Q: The target is a MarR family transcriptional regulator for hemolysin, from Fluviicoccus.

Target sequence: MTYSIEEQFTLSVHQAAHSWRRALDRRLRDLGLGRSGWMTISVIARAESPLSQVEISTFIGVEGATMVTTLDRLEKAGLVQRVSHQVDRRIKLVSLTEEGMALYARLKQVADAAREDLLTGFGKEELAEATALLDRVRDIAERLR

Starting minibinder: MTEEEAKALRRRWLELQRQKEAVARALARVGHSGPEARRLQARYDDLQQQQDRIKAKLEASLF

Predicted complex (target, then binder):
């Protein structure tokens, strides 16, 4: 029944990440877009210039058909708009509308509030020590390949 | 993270994507086995790891 401390640590990393994501998703549900919608909005908001559908779907890691459906829904909701590509007319570029930018700002507010709610019971020193430990684990894992 | 920092990370991610695509084209010419194929695959994996780290930073600023 007893896990080694290494196994216990591994389990905690996976469970904490999973539970955190679920808590955030519950709070974002009120925005009405689902995970694919708000991920798409955030990717577009952070671009220096309008993105093609392929660029968005490649970053998010979803199939092109799924991306078309998501973008169509966002356009109908008035959150994104199409822009012509200067060189290749087959390329559809996407940018946020003013309403899309406002929704992005609300997304950031919801995410910040969720982080505060989840972490308010922890000391700053405690969080800094845990962060440093997790950063070292990440660095080692990236080197071991 | 400022919005300017997020845009810079997105730009770096895109540059890594272009490099990965170039490596993928080189792999298509060389085939799937041999020392050169293994070197190209290792480079592809390294570029992917760099992209994953950038994506995690961008997502963490929202979560």
């Amino acid at each position: 029944m007893t896990y080694s401390i290494e196994e216990q640590f591994t389990l905690s990393v996976h469970q904490a990440a999973h539970s955190w994501r679920r808590a955030l998703d519950r709070r974002l549900r009120d925005l009405g877009l689902g995970r694919s919608g708000w991920m798409t909005i955030s990717v577009i908001a952070r671009a220096e210039s309008p993105l093609s559908q392929v660029e968005i779907s490649t970053f998010i890691g979803v199939e092109g058909a799924t991306m078309v459906t998501t973008l169509d829904r966002l356009e109908k909701a008035g959150l994104v708009q199409r822009v012509s590509h200067q060189v290749d007319r087959r390329i559809k570029l996407v940018s946020l509308t003013e309403e899309g930018m406002a929704l992005y700002a609300r997304l950031k507010q919801v995410a910040d509030a969720a982080r505060e709610d989840l972490l308010t019971g922890f000391g700053k020193e405690e969080l800094a020590e845990a962060t440093a430990l997790l950063d070292r684990v990440r660095d080692i894992a990236e080197r071991l390949r | 993270m400022t919005e300017e920092e997020a845009k810079a990370l997105r730009r770096r991610w895109l540059e890594l994507q272009r490099q990965k695509e170039a490596v993928a084209r080189a792999l298509a010419r060389v085939g799937h086995s041999g020392p050169e194929a293994r070197r190209l695959q290792a480079r592809y994996d390294d570029l992917q790891q760099q992209q994953d780290r950038i994506k995690a930073k961008l997502e963490a600023s929202l979560f």

A: Every structure and binding outcome here is a computed prediction, not a measurement.

Q: What happens when the binder's glutamate 3 goes to valine and aspartate 46 to alanine?

A: The candidate is predicted to bind more weakly. Glu3, in the first helix, hydrogen-bonds to target Tyr104 and pairs with Lys108, which valine cannot do. Asp46, in the second helix, has no lasting contact. The new pose is unreliable, so the cause is uncertain.

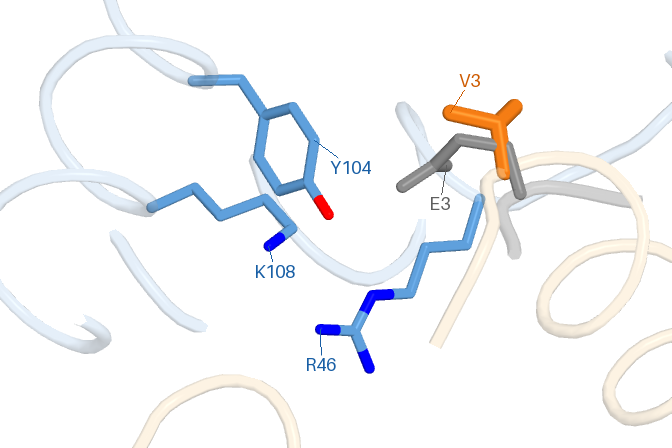
Glutamate 3 to valine, with the old side chain gray, the new one orange, and target Arg46, Tyr104 and Lys108 blue. The close-ups each come from a single predicted structure, whose polar contacts are dashed; the text counts only contacts that most of the models share.

Q: And glutamate 3 to proline with arginine 53 to glycine?

A: That is a large predicted loss, again without a trustworthy pose. Besides Glu3's contacts, it removes the second helix's salt bridges from Arg53 to target Asp139 and Glu142. Glycine may also loosen that helix.

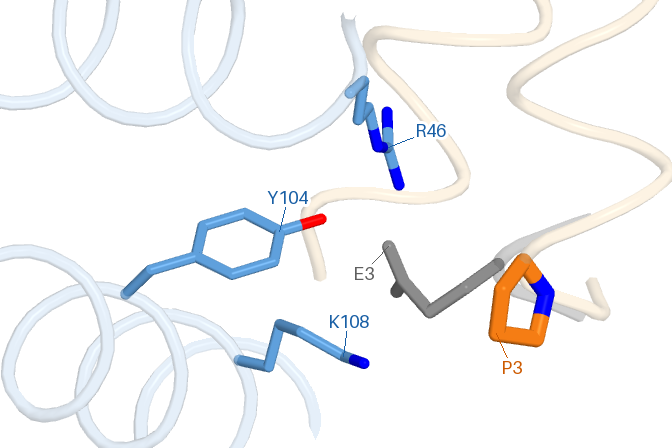
Glutamate 3 to proline, overlaid on the earlier pose, near target Arg46, Tyr104 and Lys108.

Q: What about glutamate 4 to alanine, alanine 37 to glycine and glutamine 49 to leucine?

A: Predicted binding is about the same, so the starting design remains the baseline. Binder positions 4 and 37 make no lasting contact. In the second helix, Leu49 still touches target Glu142 but lacks glutamine's hydrogen bond to its backbone, which seems dispensable.

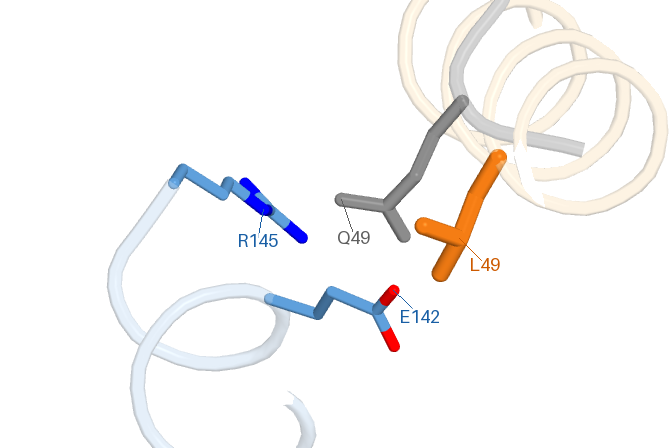
Glutamine 49 to leucine, beside target Glu142 and Arg145.

Q: Arginine 10 to methionine, glutamine 17 to asparagine and phenylalanine 63 to tyrosine?

A: A large predicted gain makes this the baseline. In the first helix, Arg10 touches only target Phe59, whereas Met10 nestles among Val43, Arg46, Ala47 and Phe59. A flexible, uncharged chain plausibly suits this largely nonpolar patch beside an arginine.

At the binder's tail, Tyr63 keeps phenylalanine's contact with target Leu24 and backbone hydrogen bond to Trp20, and trades contact with Trp38 for packing and a hydrogen bond with Arg35. Position 17 only grazes target Thr58 either way. Binder Leu14 also gains contacts, and no single swap can take the credit.

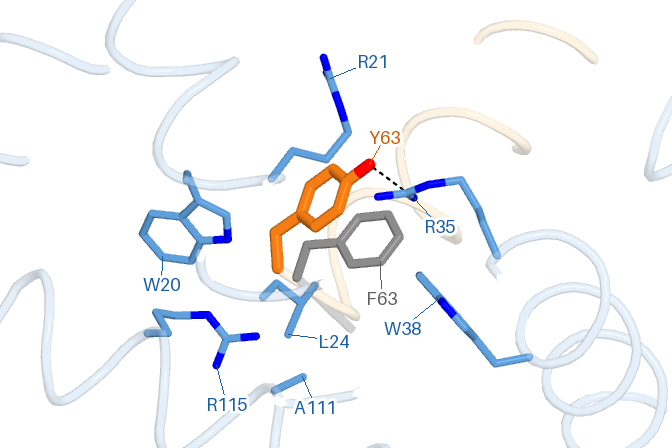
Phenylalanine 63 to tyrosine, among target Trp20, Leu24, Arg35 and Trp38.

Q: How do leucine 14 to methionine and lysine 55 to arginine fare?

A: Together they are expected to hurt. Met14, in the first helix, keeps leucine's contacts with target Leu51 and Glu55. In the second, Lys55 hydrogen-bonds to the backbone of target Phe59 and Ile60, but arginine loses the Ile60 bond, perhaps fitting less neatly. Binder Tyr63 also exchanges its bond to Trp20 for one to Arg21.

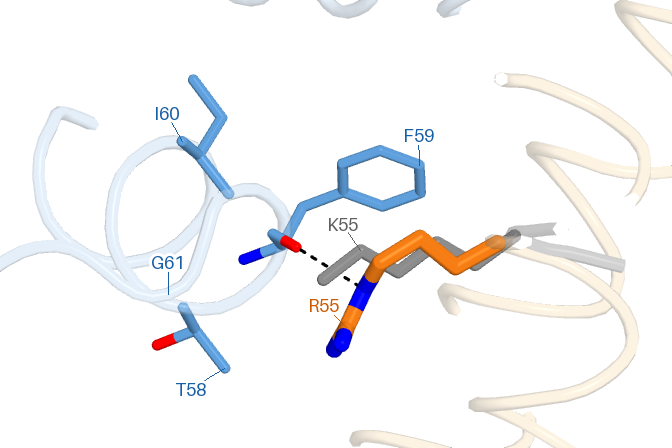
Lysine 55 to arginine, near target Phe59 and Ile60.

Q: Methionine 10 to asparagine, with serine 61 to valine?

A: Binding is predicted to be much weaker. No dependable pose emerges, but short, polar asparagine probably cannot fill methionine's patch. Valine, near the second helix's end, lacks the hydroxyl Ser61 offers target Arg46.

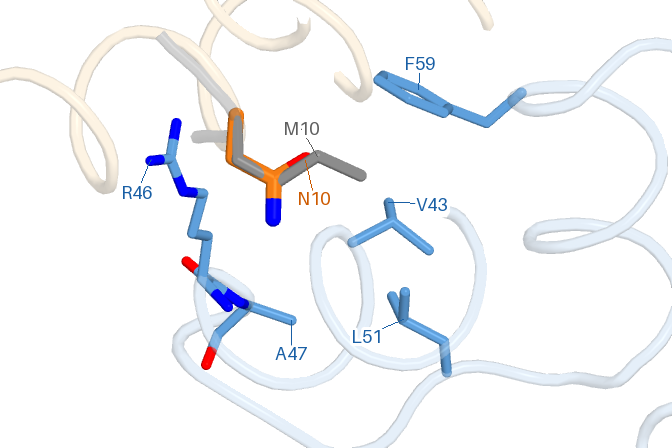
Methionine 10 to asparagine, near target Val43, Arg46, Ala47 and Phe59.

Q: What of alanine 6 to arginine and arginine 53 to tryptophan?

A: They bring a predicted loss. Ala6, in the first helix, lies against target Arg46, so arginine there puts like charges together. Trp53 leans on target Arg138 but gives up the salt bridges to Asp139 and Glu142. Either could contribute.

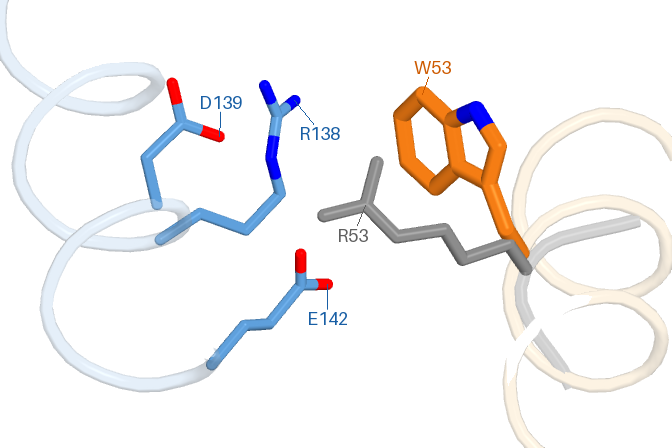
Arginine 53 to tryptophan, beside target Arg138, Asp139 and Glu142.

Q: In the second helix, leucine 58 to aspartate, glutamate 59 to tryptophan and leucine 62 to valine?

A: This candidate is predicted to bind far more weakly. Asp58 forms a salt bridge with target Arg46 but loses leucine's packing and backbone bond there. Position 59 moves from target Met39 to Arg115. Val62 loses Leu62's hold on target Trp38, Arg46, Leu107 and Lys108. The new charge pair apparently cannot replace the lost nonpolar packing.

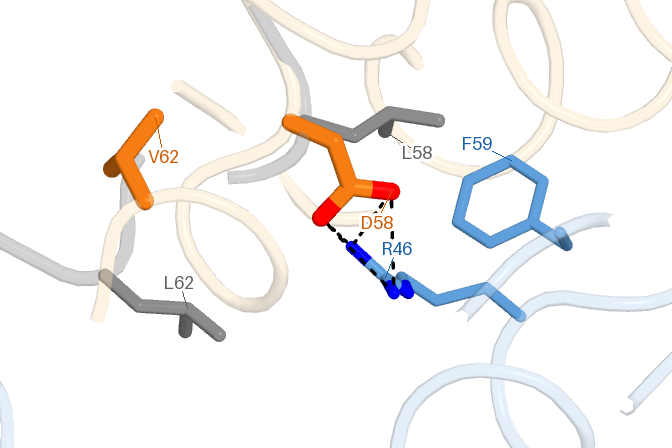
Leucine 62 to valine and leucine 58 to aspartate, with the old binder overlaid on the new pose, near target Arg46 and Phe59.

Q: Glutamate 3 to proline, arginine 53 to serine and glutamate 59 to aspartate?

A: The prediction hardly moves. Pro3 and Ser53 lose their target contacts, and Asp59 leaves Met39 to brush Arg46 and Phe59. Binder Lys55 loses its hydrogen bonds, while Gln49 gains one to target Arg145. The contacts don't explain this tolerance, but neither Glu3 nor Arg53 looks indispensable.

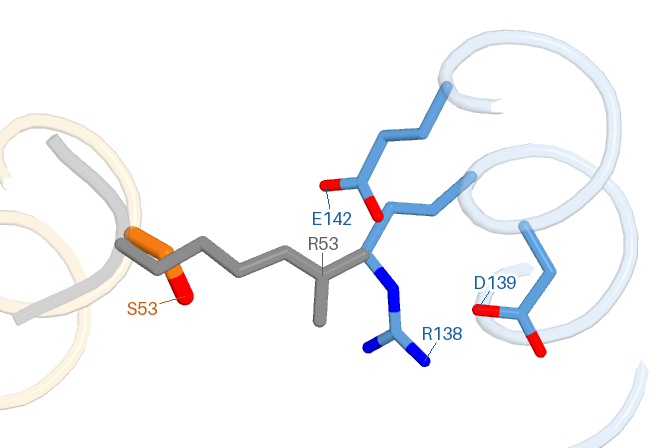
Arginine 53 to serine, near target Arg138, Asp139 and Glu142.

Q: And glutamate 3 to phenylalanine with leucine 58 to methionine?

A: Weaker binding is predicted. Phe3 rests against target Ala45, Arg46 and Tyr104 but forfeits glutamate's hydrogen bond and salt bridge. Met58 keeps leucine's contacts, and binder Ser61 loses a backbone bond to target Arg115. The cause is unclear.

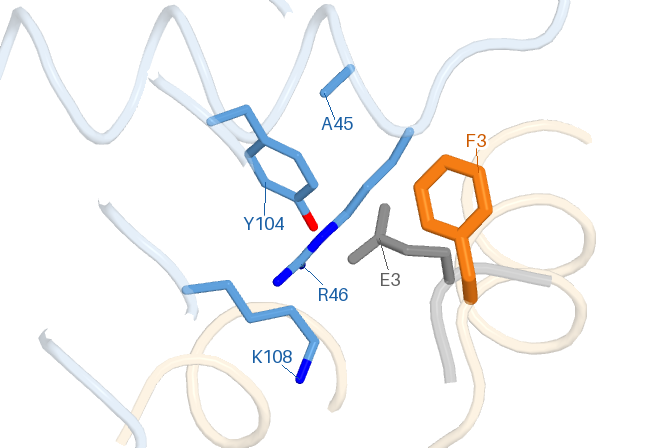
Glutamate 3 to phenylalanine, among target Ala45, Arg46, Tyr104 and Lys108.

Q: Glutamate 4 to alanine, with glutamine 51 to methionine?

A: The pair is predicted to bind more tightly and becomes the baseline. Neither position, one in each helix, holds the target before or after, and Ser61's bond to target Arg115 disappears here too. Contacts don't explain the gain, though both new residues favor helices.

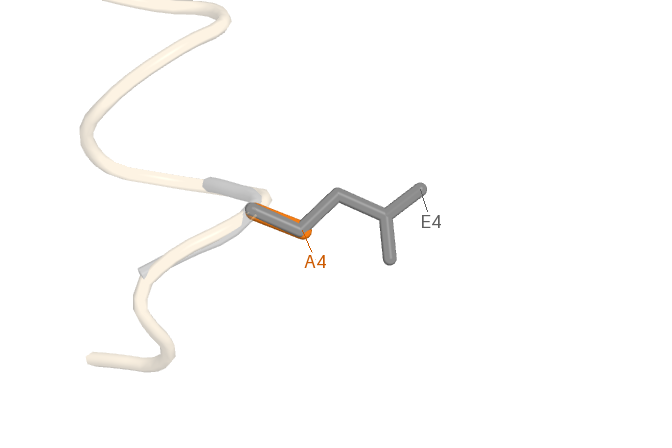
Glutamate 4 to alanine, with no target residue close enough to draw.

Q: What about glutamate 3 to serine, lysine 7 to isoleucine and arginine 53 to glutamate?

A: A large loss is predicted. Ser3 lets go of target Tyr104 and Lys108. In the first helix, Ile7 keeps lysine's contact with target Glu48 but not Arg46. Glu53 faces target Glu142, probably turning attraction into repulsion. Binder Tyr63 also loses its bond to Trp20.

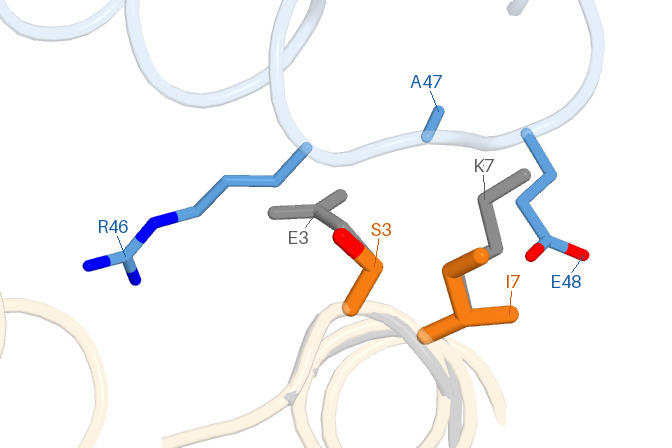
Lysine 7 to isoleucine and glutamate 3 to serine, with the old binder overlaid on the new pose, near target Arg46, Ala47 and Glu48.

Q: Lysine 20 to arginine and glutamate 59 to valine?

A: These are expected to help, and both join the baseline. Arg20, in the first helix, just reaches target Thr58, where lysine has no lasting contact. Val59 keeps glutamate's contact with target Met39, a nonpolar neighbor it may suit better. Binder Leu62 adds contact with target Ser42, while Glu3 loses its salt bridge.

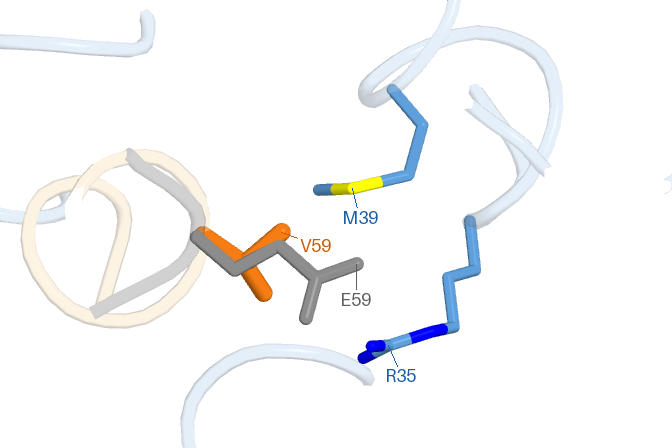
Glutamate 59 to valine, near target Arg35 and Met39.

Q: How about methionine 10 to glutamate with arginine 53 to alanine?

A: The result is a predicted loss. Glu10 still touches target Val43 and Arg46 and hydrogen-bonds to Ala47's backbone, but leaves Phe59. Ala53 makes no salt bridges. Since serine is tolerated at 53 in another combination, the charge in methionine's patch is a plausible cause.

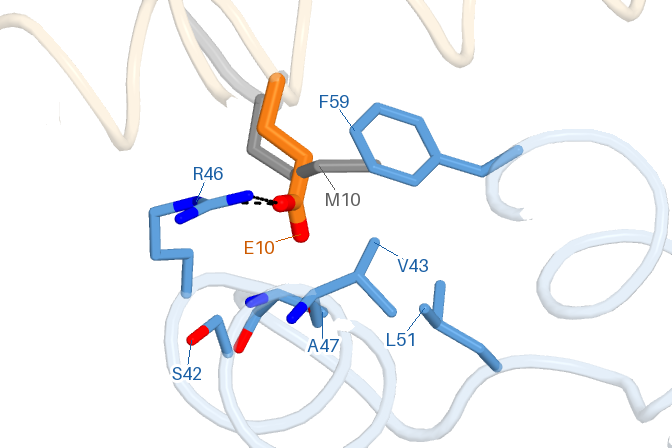
Methionine 10 to glutamate, among target Val43, Arg46, Ala47 and Phe59.

Q: Leucine 14 to asparagine and glutamine 49 to alanine?

A: They are expected to hurt. Leu14 lies against target Leu51 and Glu55, whereas polar Asn14 only skims Leu51, suggesting poorer packing. Ala49 drops a faint contact with target Glu142, and binder Arg53's salt bridges vanish too.

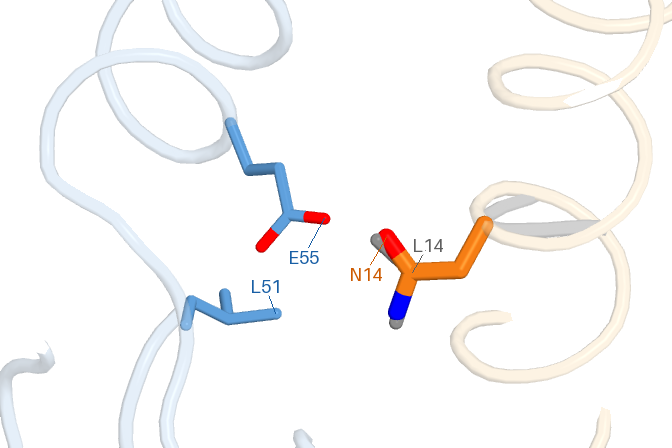
Leucine 14 to asparagine, beside target Leu51 and Glu55.

Q: Glutamate 21 to isoleucine and tyrosine 44 to histidine?

A: Predicted binding is essentially unchanged. These positions, one in each helix, have no lasting target contact before or after.

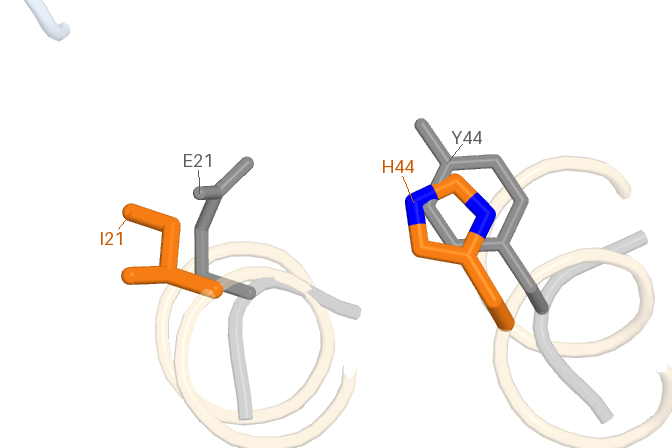
Glutamate 21 to isoleucine and tyrosine 44 to histidine, with no target residue close enough to draw.

Q: And tyrosine 44 to histidine with serine 61 to aspartate?

A: The prediction stays about level, so the baseline stands. His44 stays clear of the target. Asp61 replaces serine's hydrogen bond to target Arg46 with salt bridges to Arg46 and Lys108, and its backbone bonds to Arg115. The cost of stripping water from these charges may offset their attraction.

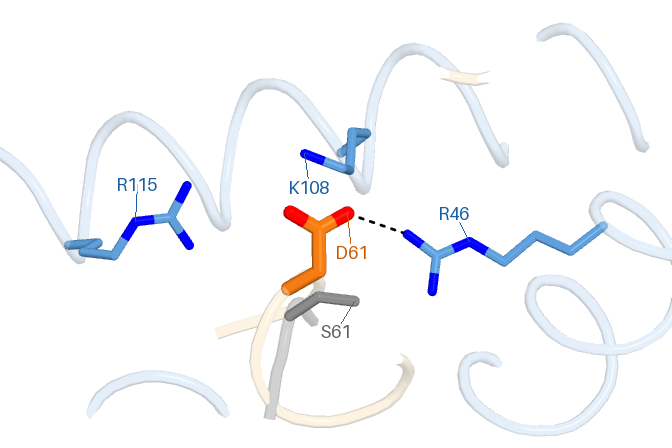
Serine 61 to aspartate, among target Arg46, Lys108 and Arg115.

Q: Tryptophan 13 to isoleucine, with arginine 53 to valine?

A: Much weaker binding is predicted. Trp13's broad ring, in the first helix, covers target Thr58 and Phe59, while isoleucine reaches only Phe59. Val53 loses the salt bridges, and binder Lys55 loses its bond to target Ile60. Both new residues are also beta-branched, which may strain the helices.

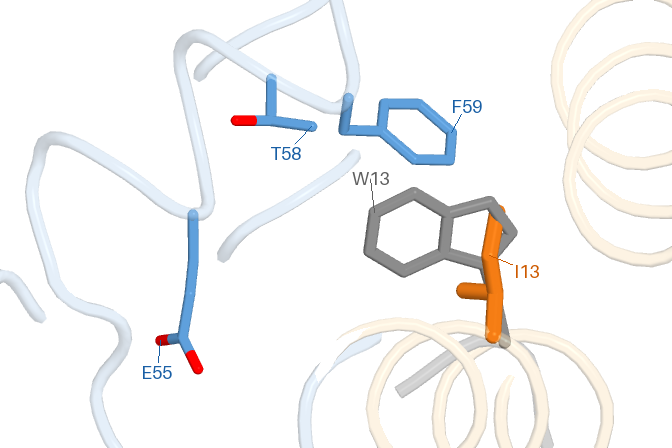
Tryptophan 13 to isoleucine, near target Thr58 and Phe59.

Q: Which design comes out best?

A: The baseline carrying Ala4, Met10, Asn17, Arg20, Met51, Val59 and Tyr63. It is predicted to bind far more tightly than the start, with a confidently modelled interface.

Final sequence: MTEAEAKALMRRWLELNRQREAVARALARVGHSGPEARRLQARYDDLQQQMDRIKAKLVASLY

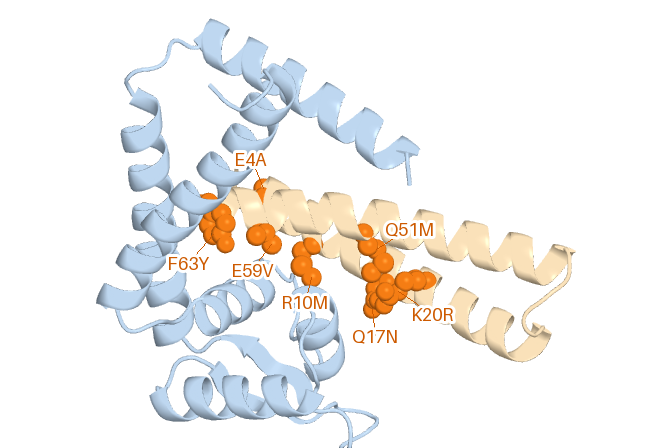
The final complex, with the target pale blue, the binder pale orange and side chains that differ from the start as orange spheres.

Q: What does this target want from a binder?

A: The predictions favor nonpolar packing around target Arg46 and Phe59, though every candidate combines swaps, so individual roles are inferred. On the binder, that means methionine at 10, a broad aromatic at 13, leucines at 58 and 62, and a small residue at 6. Leucine at 14 and valine at 59 cover target Leu51 and Met39.

Among polar contacts, they favor Tyr63 reaching target Arg35, Lys55 bonding to the target backbone, and serine or aspartate at 61 facing Arg46. Glu3 and Arg53 are worth keeping, although one candidate does without both.

They disfavor polar or charged residues at 10, 14 and 58, smaller side chains at 13 and 62, positive charge at 6 and negative charge at 53. An added salt bridge does not by itself bring a predicted gain.